# Recognising a mixed apolar and charged surface on a helix-turn-helix regulator

A surface that mixes exposed hydrocarbon with charges of both signs poses a double problem: a binder must cover the apolar groups without stranding the polar ones away from water or a partner. Here that surface belonged to a helix-turn-helix transcriptional regulator from Bacillaceae, and the binder was a 113-residue nanobody. All structures and outcomes were computed rather than measured, so every effect on binding is a prediction.

Target sequence: MTNETFKLIRLYTGLSQQGFAEKINVGKATVSMIEGGKRPITDNVKSKLASHFDLTDDFFVYLEKMKSISHINNTIK

Starting nanobody: EVQLVESGGGVVQPGGSLRLSCVASRIISSLEEVAWYRQTPGNQRDWLATIIDEDFKFYADSVKGRFTVSRDNAKNTVYLQMNSLRPEDTALYYCRDLTNGYWGQGTLVTVSS

A model of the two together, with the target as the first chain:
């Protein structure tokens, strides 16, 4: 799981960084630093994500769309 | 330059099984987020399965219960286990690195009696 995918999970849930931090029982600074690429996603954080969110194939449709838009922008040069 | 290499395609009878592999041809720190697709001539690529972590795997309805995606971190390899294969599973199968957007060249699977 990349830091970009971590942020996309939060955006998919519609939660603020504070609301997401509260939901998965971590500090807001932890969420902010992960999303900024300044801190790795630990196995503990991954476990908390898995236990608090039931992500389905609808999330993957969202994820693929968002990553495809990013890759299109990088390819057009 | 990074390329993905699929392998494990071949010819099988209906009801058979195959395991496809996806590996990077050059250094990628890890092959973490991978999706599998297939394509038949004249059609768009169809999504089949995705792994972003061991606790986060997703499947298209057409393959649920028959296909399983997995990762071997020690080998930096992603697998697609395909069971109960049908003639309609005949296609060119691709893996894609979702982090960087790279595609493999494809591996051909043919299911025929």
């Amino acid at each position: 799981m990349t830091n970009e995918t971590f942020k996309l999970i939060r955006l998919y849930t519609g939660l603020s960084q504070q609301g997401f931090a509260e939901k998965i029982n971590v500090g807001k600074a932890t969420v902010s630093m992960i999303e900024g690429g300044k801190r790795p996603i630990t196995d503990n954080v991954k476990s908390k994500l898995a236990s608090h969110f039931d992500l389905t194939d609808d999330f993957f449709v969202y994820l693929e769309k968002m990553k495809s838009i990013s890759h299109i922008n990088n390819t057009i040069k | 330059e990074v390329q993905l290499v699929e392998s494990g395609g071949g010819v099988v009878q209906p009801g058979g099984s195959l395991r496809l592999s996806c590996v990077a041809s050059r250094i990628i720190s890890s092959l973490e987020e991978v999706a599998w697709y297939r394509q038949t001539p004249g059609n768009q690529r169809d999504w089949l399965a995705t792994i972003i972590d061991e606790d986060f795997k997703f499947y298209a309805d057409s393959v649920k219960g028959r296909f399983t995606v997995s990762r071997d971190n020690a080998k930096n390899t992603v697998y697609l286990q395909m069971n109960s294969l049908r003639p309609e599973d005949t296609a060119l199968y691709y893996c894609r690195d979702l982090t960087n957007g790279y595609w493999g060249q494809g591996t051909l699977v043919t299911v025929s009696s």

Numbering is sequential along each chain and follows no antibody scheme. In the starting model, binder Ala35, Trp47, Thr50 and Phe58 gathered around target Phe60, while binder Phe56 covered target Met1, Leu49, Ala50 and Leu55. Salt bridges joined binder Glu33, Asp53 and Arg96 to target Lys67, Lys46 and Glu64, respectively. Each trial edited the incumbent, the best nanobody so far.

## The CDR2 face and its polar surroundings

In trial 1, p.Ile52Val/p.Phe58Ile/p.Thr99Ile/p.Asn100Pro made the modelled interface deteriorate sharply, leaving no reliable pose. Binder Phe58 had covered target Leu55, Thr56, Phe59 and Phe60, and binder Ile52 had shared a backbone hydrogen bond with target Met1. Smaller side chains may have loosened this region, although the CDR3 edits could also have been responsible.

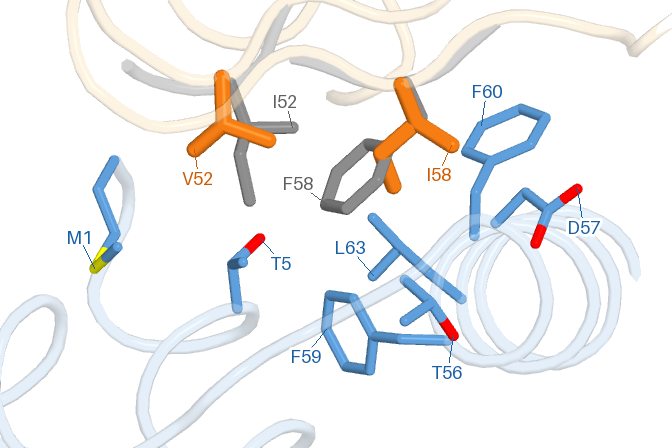
Edits p.Phe58Ile/p.Ile52Val are laid onto the earlier pose, with old side chains gray, new ones orange and target residues, including Met1, Phe59 and Phe60, blue. Dashes in these pictures mark polar contacts in a single prediction; some don't hold up in repeat predictions, and the text doesn't count them.

Trial 2 introduced p.Thr50Ser/p.Ile52Val/p.Asp55Ser/p.Gly101Glu, and the modelled interface deteriorated greatly. The nanobody could not be placed with confidence. Binder Thr50 had rested on target Phe60, so losing its methyl group plausibly cost apolar contact, while glutamate may have disturbed the backbone hydrogen bond between binder Gly101 and target His71.

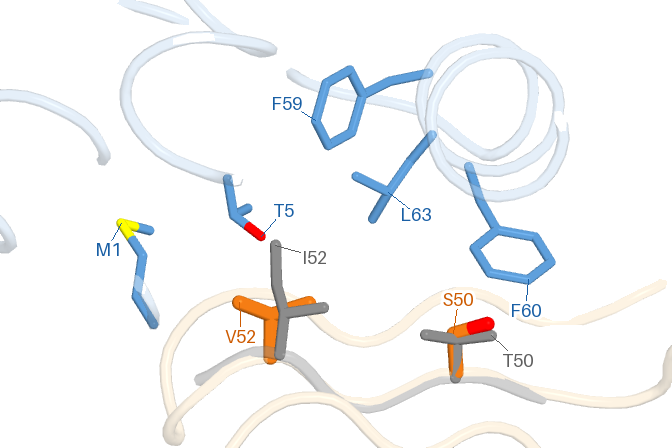
Edits p.Ile52Val/p.Thr50Ser are superimposed on the earlier pose near target Met1, Phe60 and Leu63.

With p.Glu33Ser/p.Arg96Leu/p.Asn100Tyr in trial 3, the modelled interface deteriorated severely. No dependable complex emerged. Neither serine nor leucine could reproduce the salt bridges to target Lys67 and Glu64, and binder Glu33 had also hydrogen-bonded to target Thr2 and Thr5. Lost polar pairing was a likely cause.

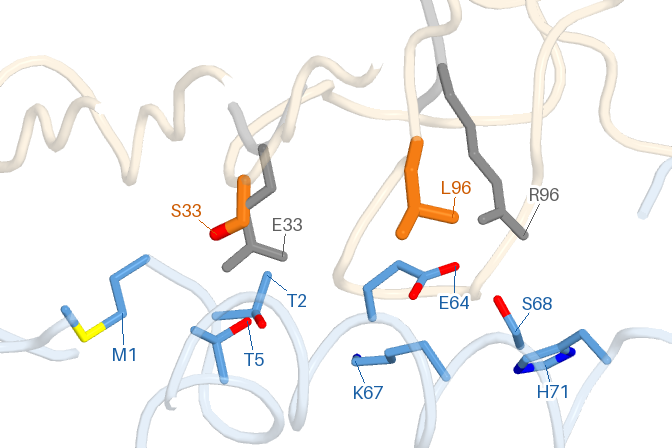
Edits p.Glu33Ser/p.Arg96Leu appear with target Thr2, Thr5, Glu64 and Lys67.

Trial 4 combined p.Phe58Leu/p.Leu98Phe/p.Asn100Tyr; the modelled interface deteriorated markedly, and its geometry became uncertain. Binder Leu98 had engaged target His71 through its backbone, and binder Asn100 had only grazed that histidine. The new rings may have crowded CDR3, but their effect could not be separated from the CDR2 edit.

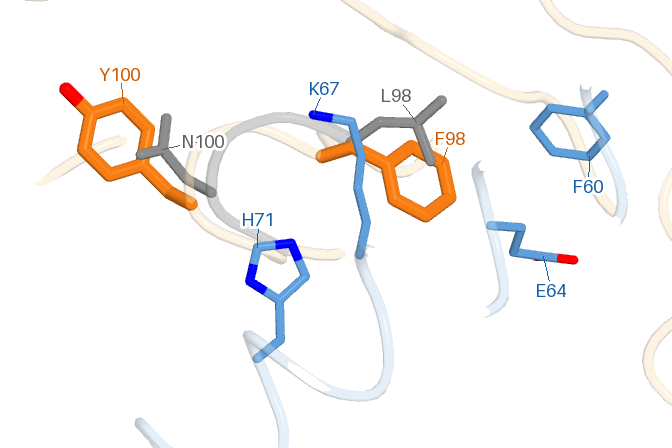
Edits p.Leu98Phe/p.Asn100Tyr are overlaid on the earlier pose beside target Lys67 and His71.

After p.Ile52Leu/p.Phe58Asn/p.Asn100His/p.Gly101Asp in trial 5, the modelled interface deteriorated steeply, and the starting design remained the incumbent. Asparagine offered a polar amide where binder Phe58 had met target Leu55, Phe59 and Phe60. That mismatch was a reasonable suspect, though no trustworthy pose was available to support it.

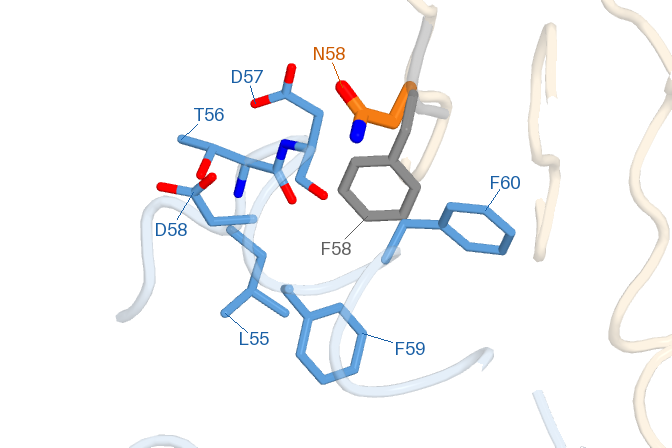
Edit p.Phe58Asn is placed on the earlier pose against target Leu55, Phe59 and Phe60.

## Around target Phe60 and Lys67

Trial 6 made p.Thr50Val/p.Thr99Asn, and the modelled interface improved. Binder Val50 kept the contact with target Phe60 while exchanging a hydroxyl for a methyl, a natural neighbour for a phenyl ring. Binder Thr99 had leaned on target Thr2; its replacement hydrogen-bonded to target Lys67 and, through its backbone, to His71. Either edit could have supplied the gain, and both entered the incumbent.

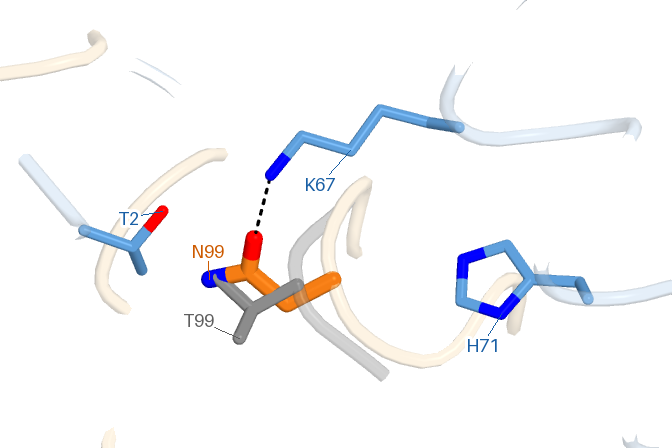
Edit p.Thr99Asn is shown among target Thr2, Lys67 and His71.

In trial 7, p.Glu32Gly/p.Ile52Val/p.Tyr59Trp/p.Leu98Met caused the modelled interface to deteriorate heavily, with no convincing placement. Glycine removed a side chain that had hydrogen-bonded to the backbone of target Met1, and valine shortened one nestled against target Met1, Thr5 and Leu63. Together they may have unsettled recognition of the target's N-terminus.

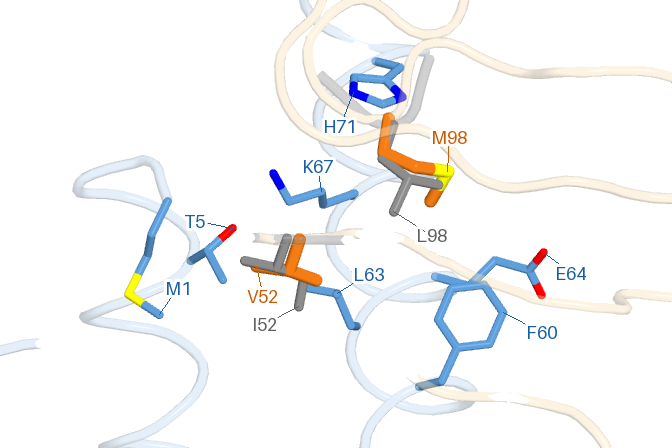
Edits p.Leu98Met/p.Ile52Val appear with target Met1, Leu63 and His71.

## The patch around target Leu55

Trial 8 brought p.Phe56Leu/p.Phe58Tyr/p.Leu98Tyr/p.Asn99His, and the modelled interface deteriorated. Binder Leu56 reached target Leu55 and Phe60 but abandoned Met1, Lys46, Leu49 and Ala50 on that chain, while binder Tyr58 shifted to target Asp57 and Phe60. In CDR3, new packing replaced hydrogen bonds to target Lys67 and His71. The fresh contacts apparently did not repay those lost.

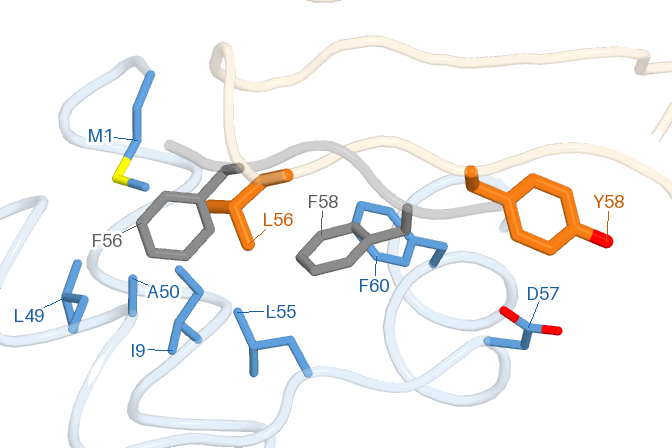
Edits p.Phe56Leu/p.Phe58Tyr are drawn beside target Leu49, Leu55, Asp57 and Phe60.

With p.Glu32Asp/p.Phe58Leu/p.Tyr59Val, the modelled interface improved in trial 9, and all three edits were carried forward. Binder Leu58 lay against target Leu55, Thr56 and Asp57, whereas phenylalanine had met target Leu55 and Phe59. Binder Ile52 gained contact with target Leu55 as binder Phe56 lost it. The other edited residues withdrew from the target, so repacking seemed the likeliest explanation. The same leucine had featured in trial 4, showing how much accompanying residues could matter.

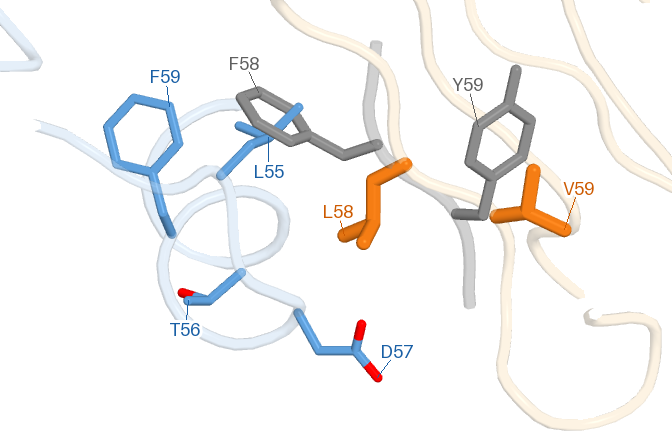
Edits p.Phe58Leu/p.Tyr59Val are shown with target Leu55, Thr56, Asp57 and Phe59.

## Between target Met1 and Leu63

Trial 10 tested p.Ile52Trp/p.Asp53Glu/p.Gly101Thr, under which the modelled interface deteriorated. Binder Trp52 traded target Leu55 for Phe59. Binder Glu53 preserved the salt bridge to target Lys46 but approached target Asp43, possibly incurring repulsion. Backbone hydrogen bonds from binder positions 98 and 101 to target His71 also disappeared.

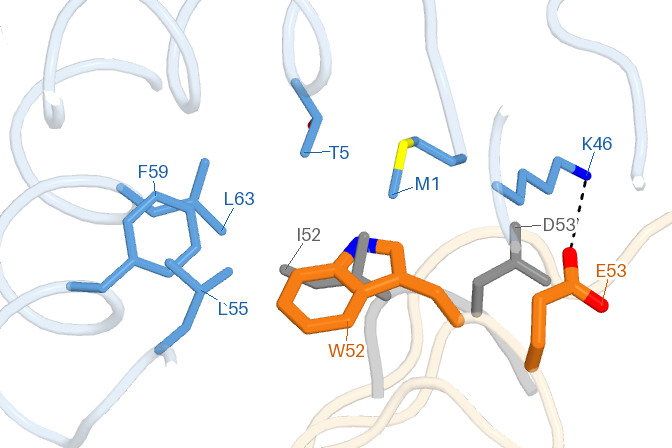
Edits p.Ile52Trp/p.Asp53Glu appear near target Met1, Lys46, Phe59 and Leu63.

Following p.Ser30Arg/p.Asp32Glu/p.Ile52Leu/p.Asn100His in trial 11, the modelled interface improved, making this variant the incumbent. Binder Glu32, longer than aspartate, recovered its hydrogen bond to the backbone of target Met1. Binder Leu52 retained backbone pairing with that methionine and packing against target Leu55 and Leu63. Binder His100 turned a glancing contact with target His71 into a backbone hydrogen bond, while binder Arg30 found no stable partner. No single edit could be credited.

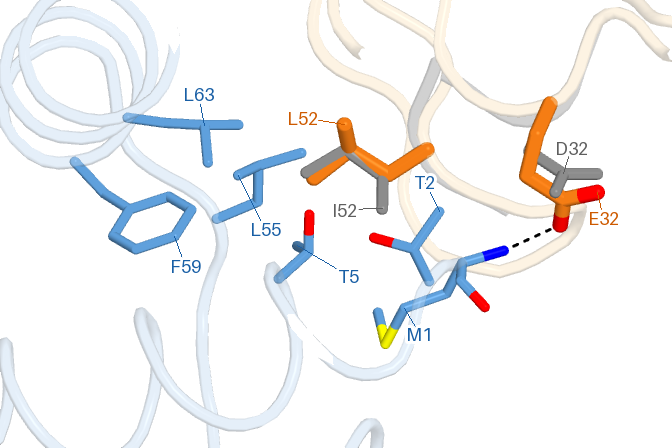
Edits p.Ile52Leu/p.Asp32Glu are drawn with target Met1, Thr2, Leu55 and Leu63.

Trial 12 applied p.Glu33Ala/p.Leu52Phe/p.Phe56Gln/p.Asn99Asp, and the modelled interface deteriorated drastically. The binding arrangement was left unresolved. Alanine removed the carboxylate that had linked target Thr2, Thr5 and Lys67, and glutamine offered a polar group to target Met1, Leu49 and Ala50. Both were plausible liabilities.

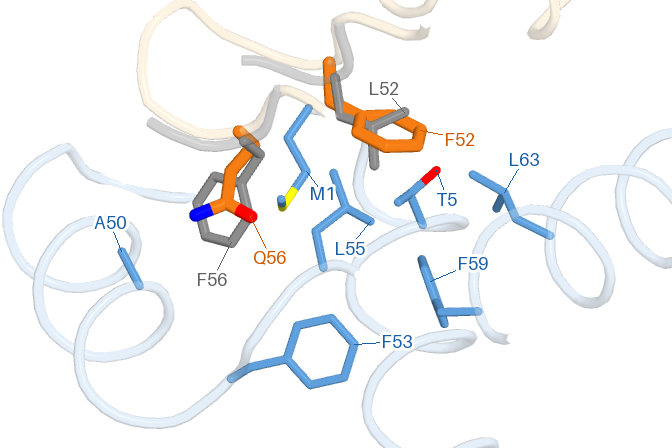
Edits p.Phe56Gln/p.Leu52Phe are laid onto the earlier pose near target Met1, Ala50 and Leu55.

Under p.Val50Leu/p.Leu52Arg/p.Asp53Pro/p.Arg96Lys in trial 13, the modelled interface deteriorated profoundly and yielded no credible pose. Arginine put a charge where binder Leu52 had met target Leu55 and Leu63. Proline could not keep the salt bridge to target Lys46 and may have distorted the neighbouring backbone pairing with target Met1.

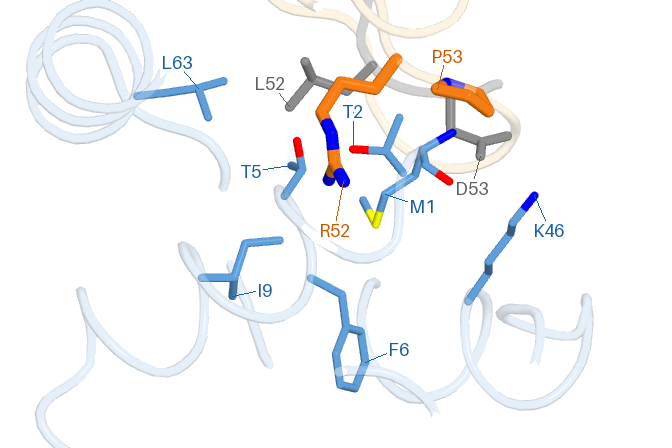
Edits p.Leu52Arg/p.Asp53Pro are superimposed on the earlier pose beside target Met1, Lys46 and Leu63.

## The apolar centre and its rim

In trial 14, p.Val50Leu/p.Phe56Trp/p.Gly101His led the modelled interface to deteriorate. Each larger side chain reached further: binder Leu50 to target Leu55, binder Trp56 to target Ile9 and Leu55, and binder His101 to target Lys67. However, binder positions 98, 99 and 101 lost their backbone hydrogen bonds to target His71, which may have outweighed the extra packing.

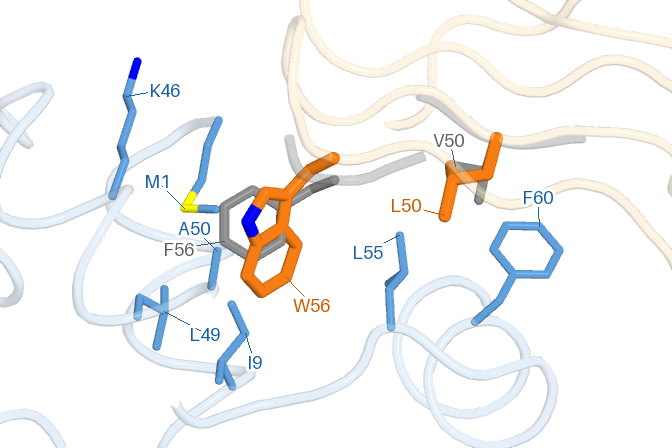
Edits p.Phe56Trp/p.Val50Leu appear among target Ile9, Leu49, Leu55 and Phe60.

Trial 15 introduced p.Val50Thr/p.Leu52Ile/p.Asp55Ala; the modelled interface deteriorated greatly. Binder positions 52 and 58 moved from target Leu55 onto Phe60, which binder Ala35 no longer reached. Binder Thr50 still touched that ring, and position 55 remained peripheral. Restoring the starting residues at 50 and 52 may have rearranged the packing, but the contacts did not clearly explain so large a decline.

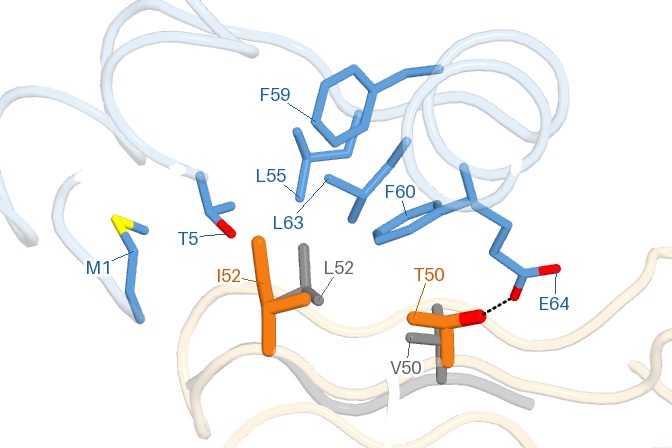
Edits p.Leu52Ile/p.Val50Thr are shown against target Leu55, Phe60 and Leu63.

With p.Ala35Ser/p.Leu52Ile/p.Asn99Val/p.Gly101Arg in trial 16, the modelled interface deteriorated sharply. Binder Ser35 still met target Phe60, and binder Ile52 remained well packed. The visible damage was mostly polar: binder Val99 lost the hydrogen bonds to target Lys67 and His71, binder Arg101 merely rested against target Ser68 and His71, and binder Arg96 lost its salt bridge to target Glu64.

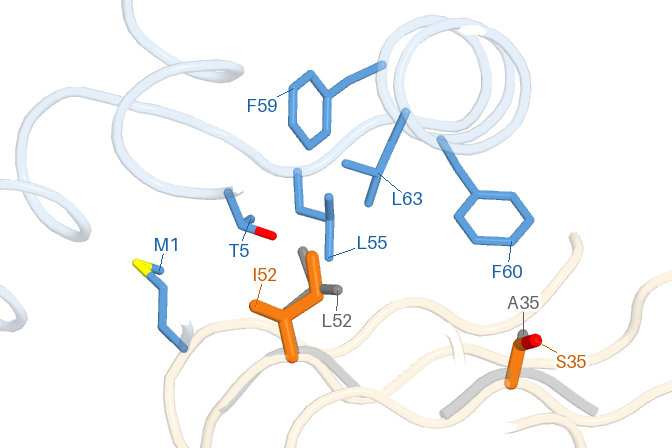
Edits p.Leu52Ile/p.Ala35Ser are drawn near target Met1, Phe60 and Leu63.

## The edges at target Lys46 and His71

Trial 17 paired p.Asp55Arg/p.His100Arg and left the modelled interface essentially unchanged in quality, so the incumbent stood. Binder Arg55 reached target Lys46 and Ala50 and hydrogen-bonded to target Ser47, where aspartate had scarcely made contact. These gains were perhaps offset by lost hydrogen bonds between binder position 100 and target His71, and between binder Asp53 and target Met1.

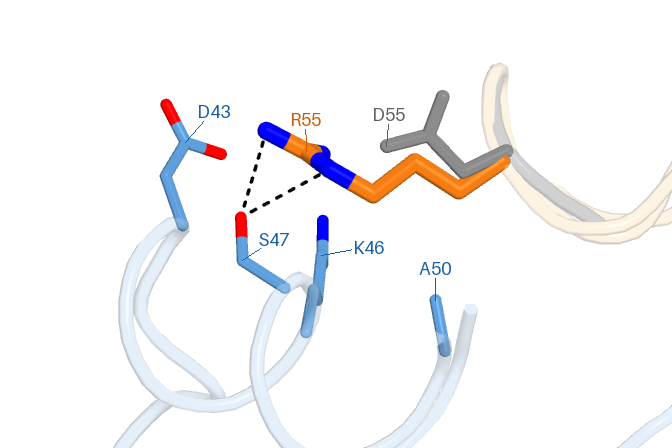
Edit p.Asp55Arg appears beside target Asp43, Lys46, Ser47 and Ala50.

In trial 18, p.Leu98Asp/p.Asn99Trp made the modelled interface deteriorate severely, and no pose could be trusted. Tryptophan replaced the amide that had engaged target Lys67, while aspartate introduced a charge next to it. Either may have disrupted the CDR3 backbone arrangement that recognised target His71.

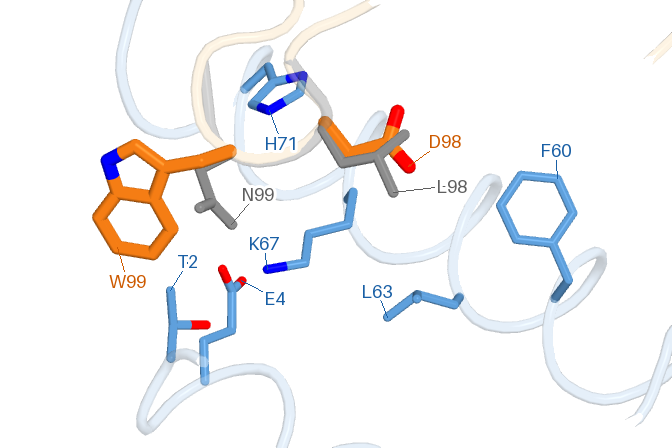
Edits p.Asn99Trp/p.Leu98Asp are overlaid on the earlier pose near target Thr2, Lys67 and His71.

## The interface as a whole

The best design came from trial 11 and carried p.Ser30Arg/p.Thr50Val/p.Ile52Leu/p.Phe58Leu/p.Tyr59Val/p.Thr99Asn/p.Asn100His. Its modelled interface had improved greatly over the start and was predicted with confidence.

Final nanobody: EVQLVESGGGVVQPGGSLRLSCVASRIISRLEEVAWYRQTPGNQRDWLAVILDEDFKLVADSVKGRFTVSRDNAKNTVYLQMNSLRPEDTALYYCRDLNHGYWGQGTLVTVSS

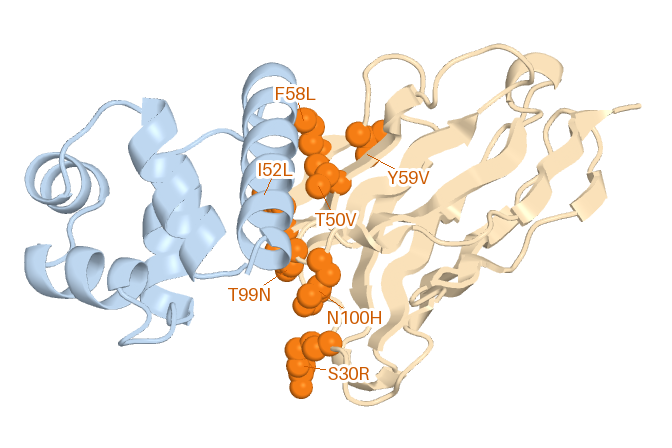
The final complex shows the target in pale blue and the binder in pale orange, with side chains that differ from the start as orange spheres.

The predictions favoured an apolar centre of moderate bulk: binder Ala35, Trp47 and Val50 against target Phe60, binder Leu52 and Leu58 against target Leu55, and binder Phe56 over target Met1, Leu49 and Ala50. Around it, they favoured acidic binder Glu32, Glu33 and Asp53 for the target's N-terminus, Lys67 and Lys46, with binder Tyr37 and Arg96 answering target Glu64. In CDR3, the preferred arrangement offered the Asn99 amide to target Lys67 and the backbone of positions 98 to 101 to target His71.

The predictions disfavoured designs that removed binder Glu33 or Arg96, replaced Phe56 or Gly101, put valine, an aromatic ring or arginine at position 52, or added polar groups to the centre. Because edits always came in groups, these preferences remained inferences. Overall, the models favoured close apolar packing with the surrounding hydrogen bonds and salt bridges intact.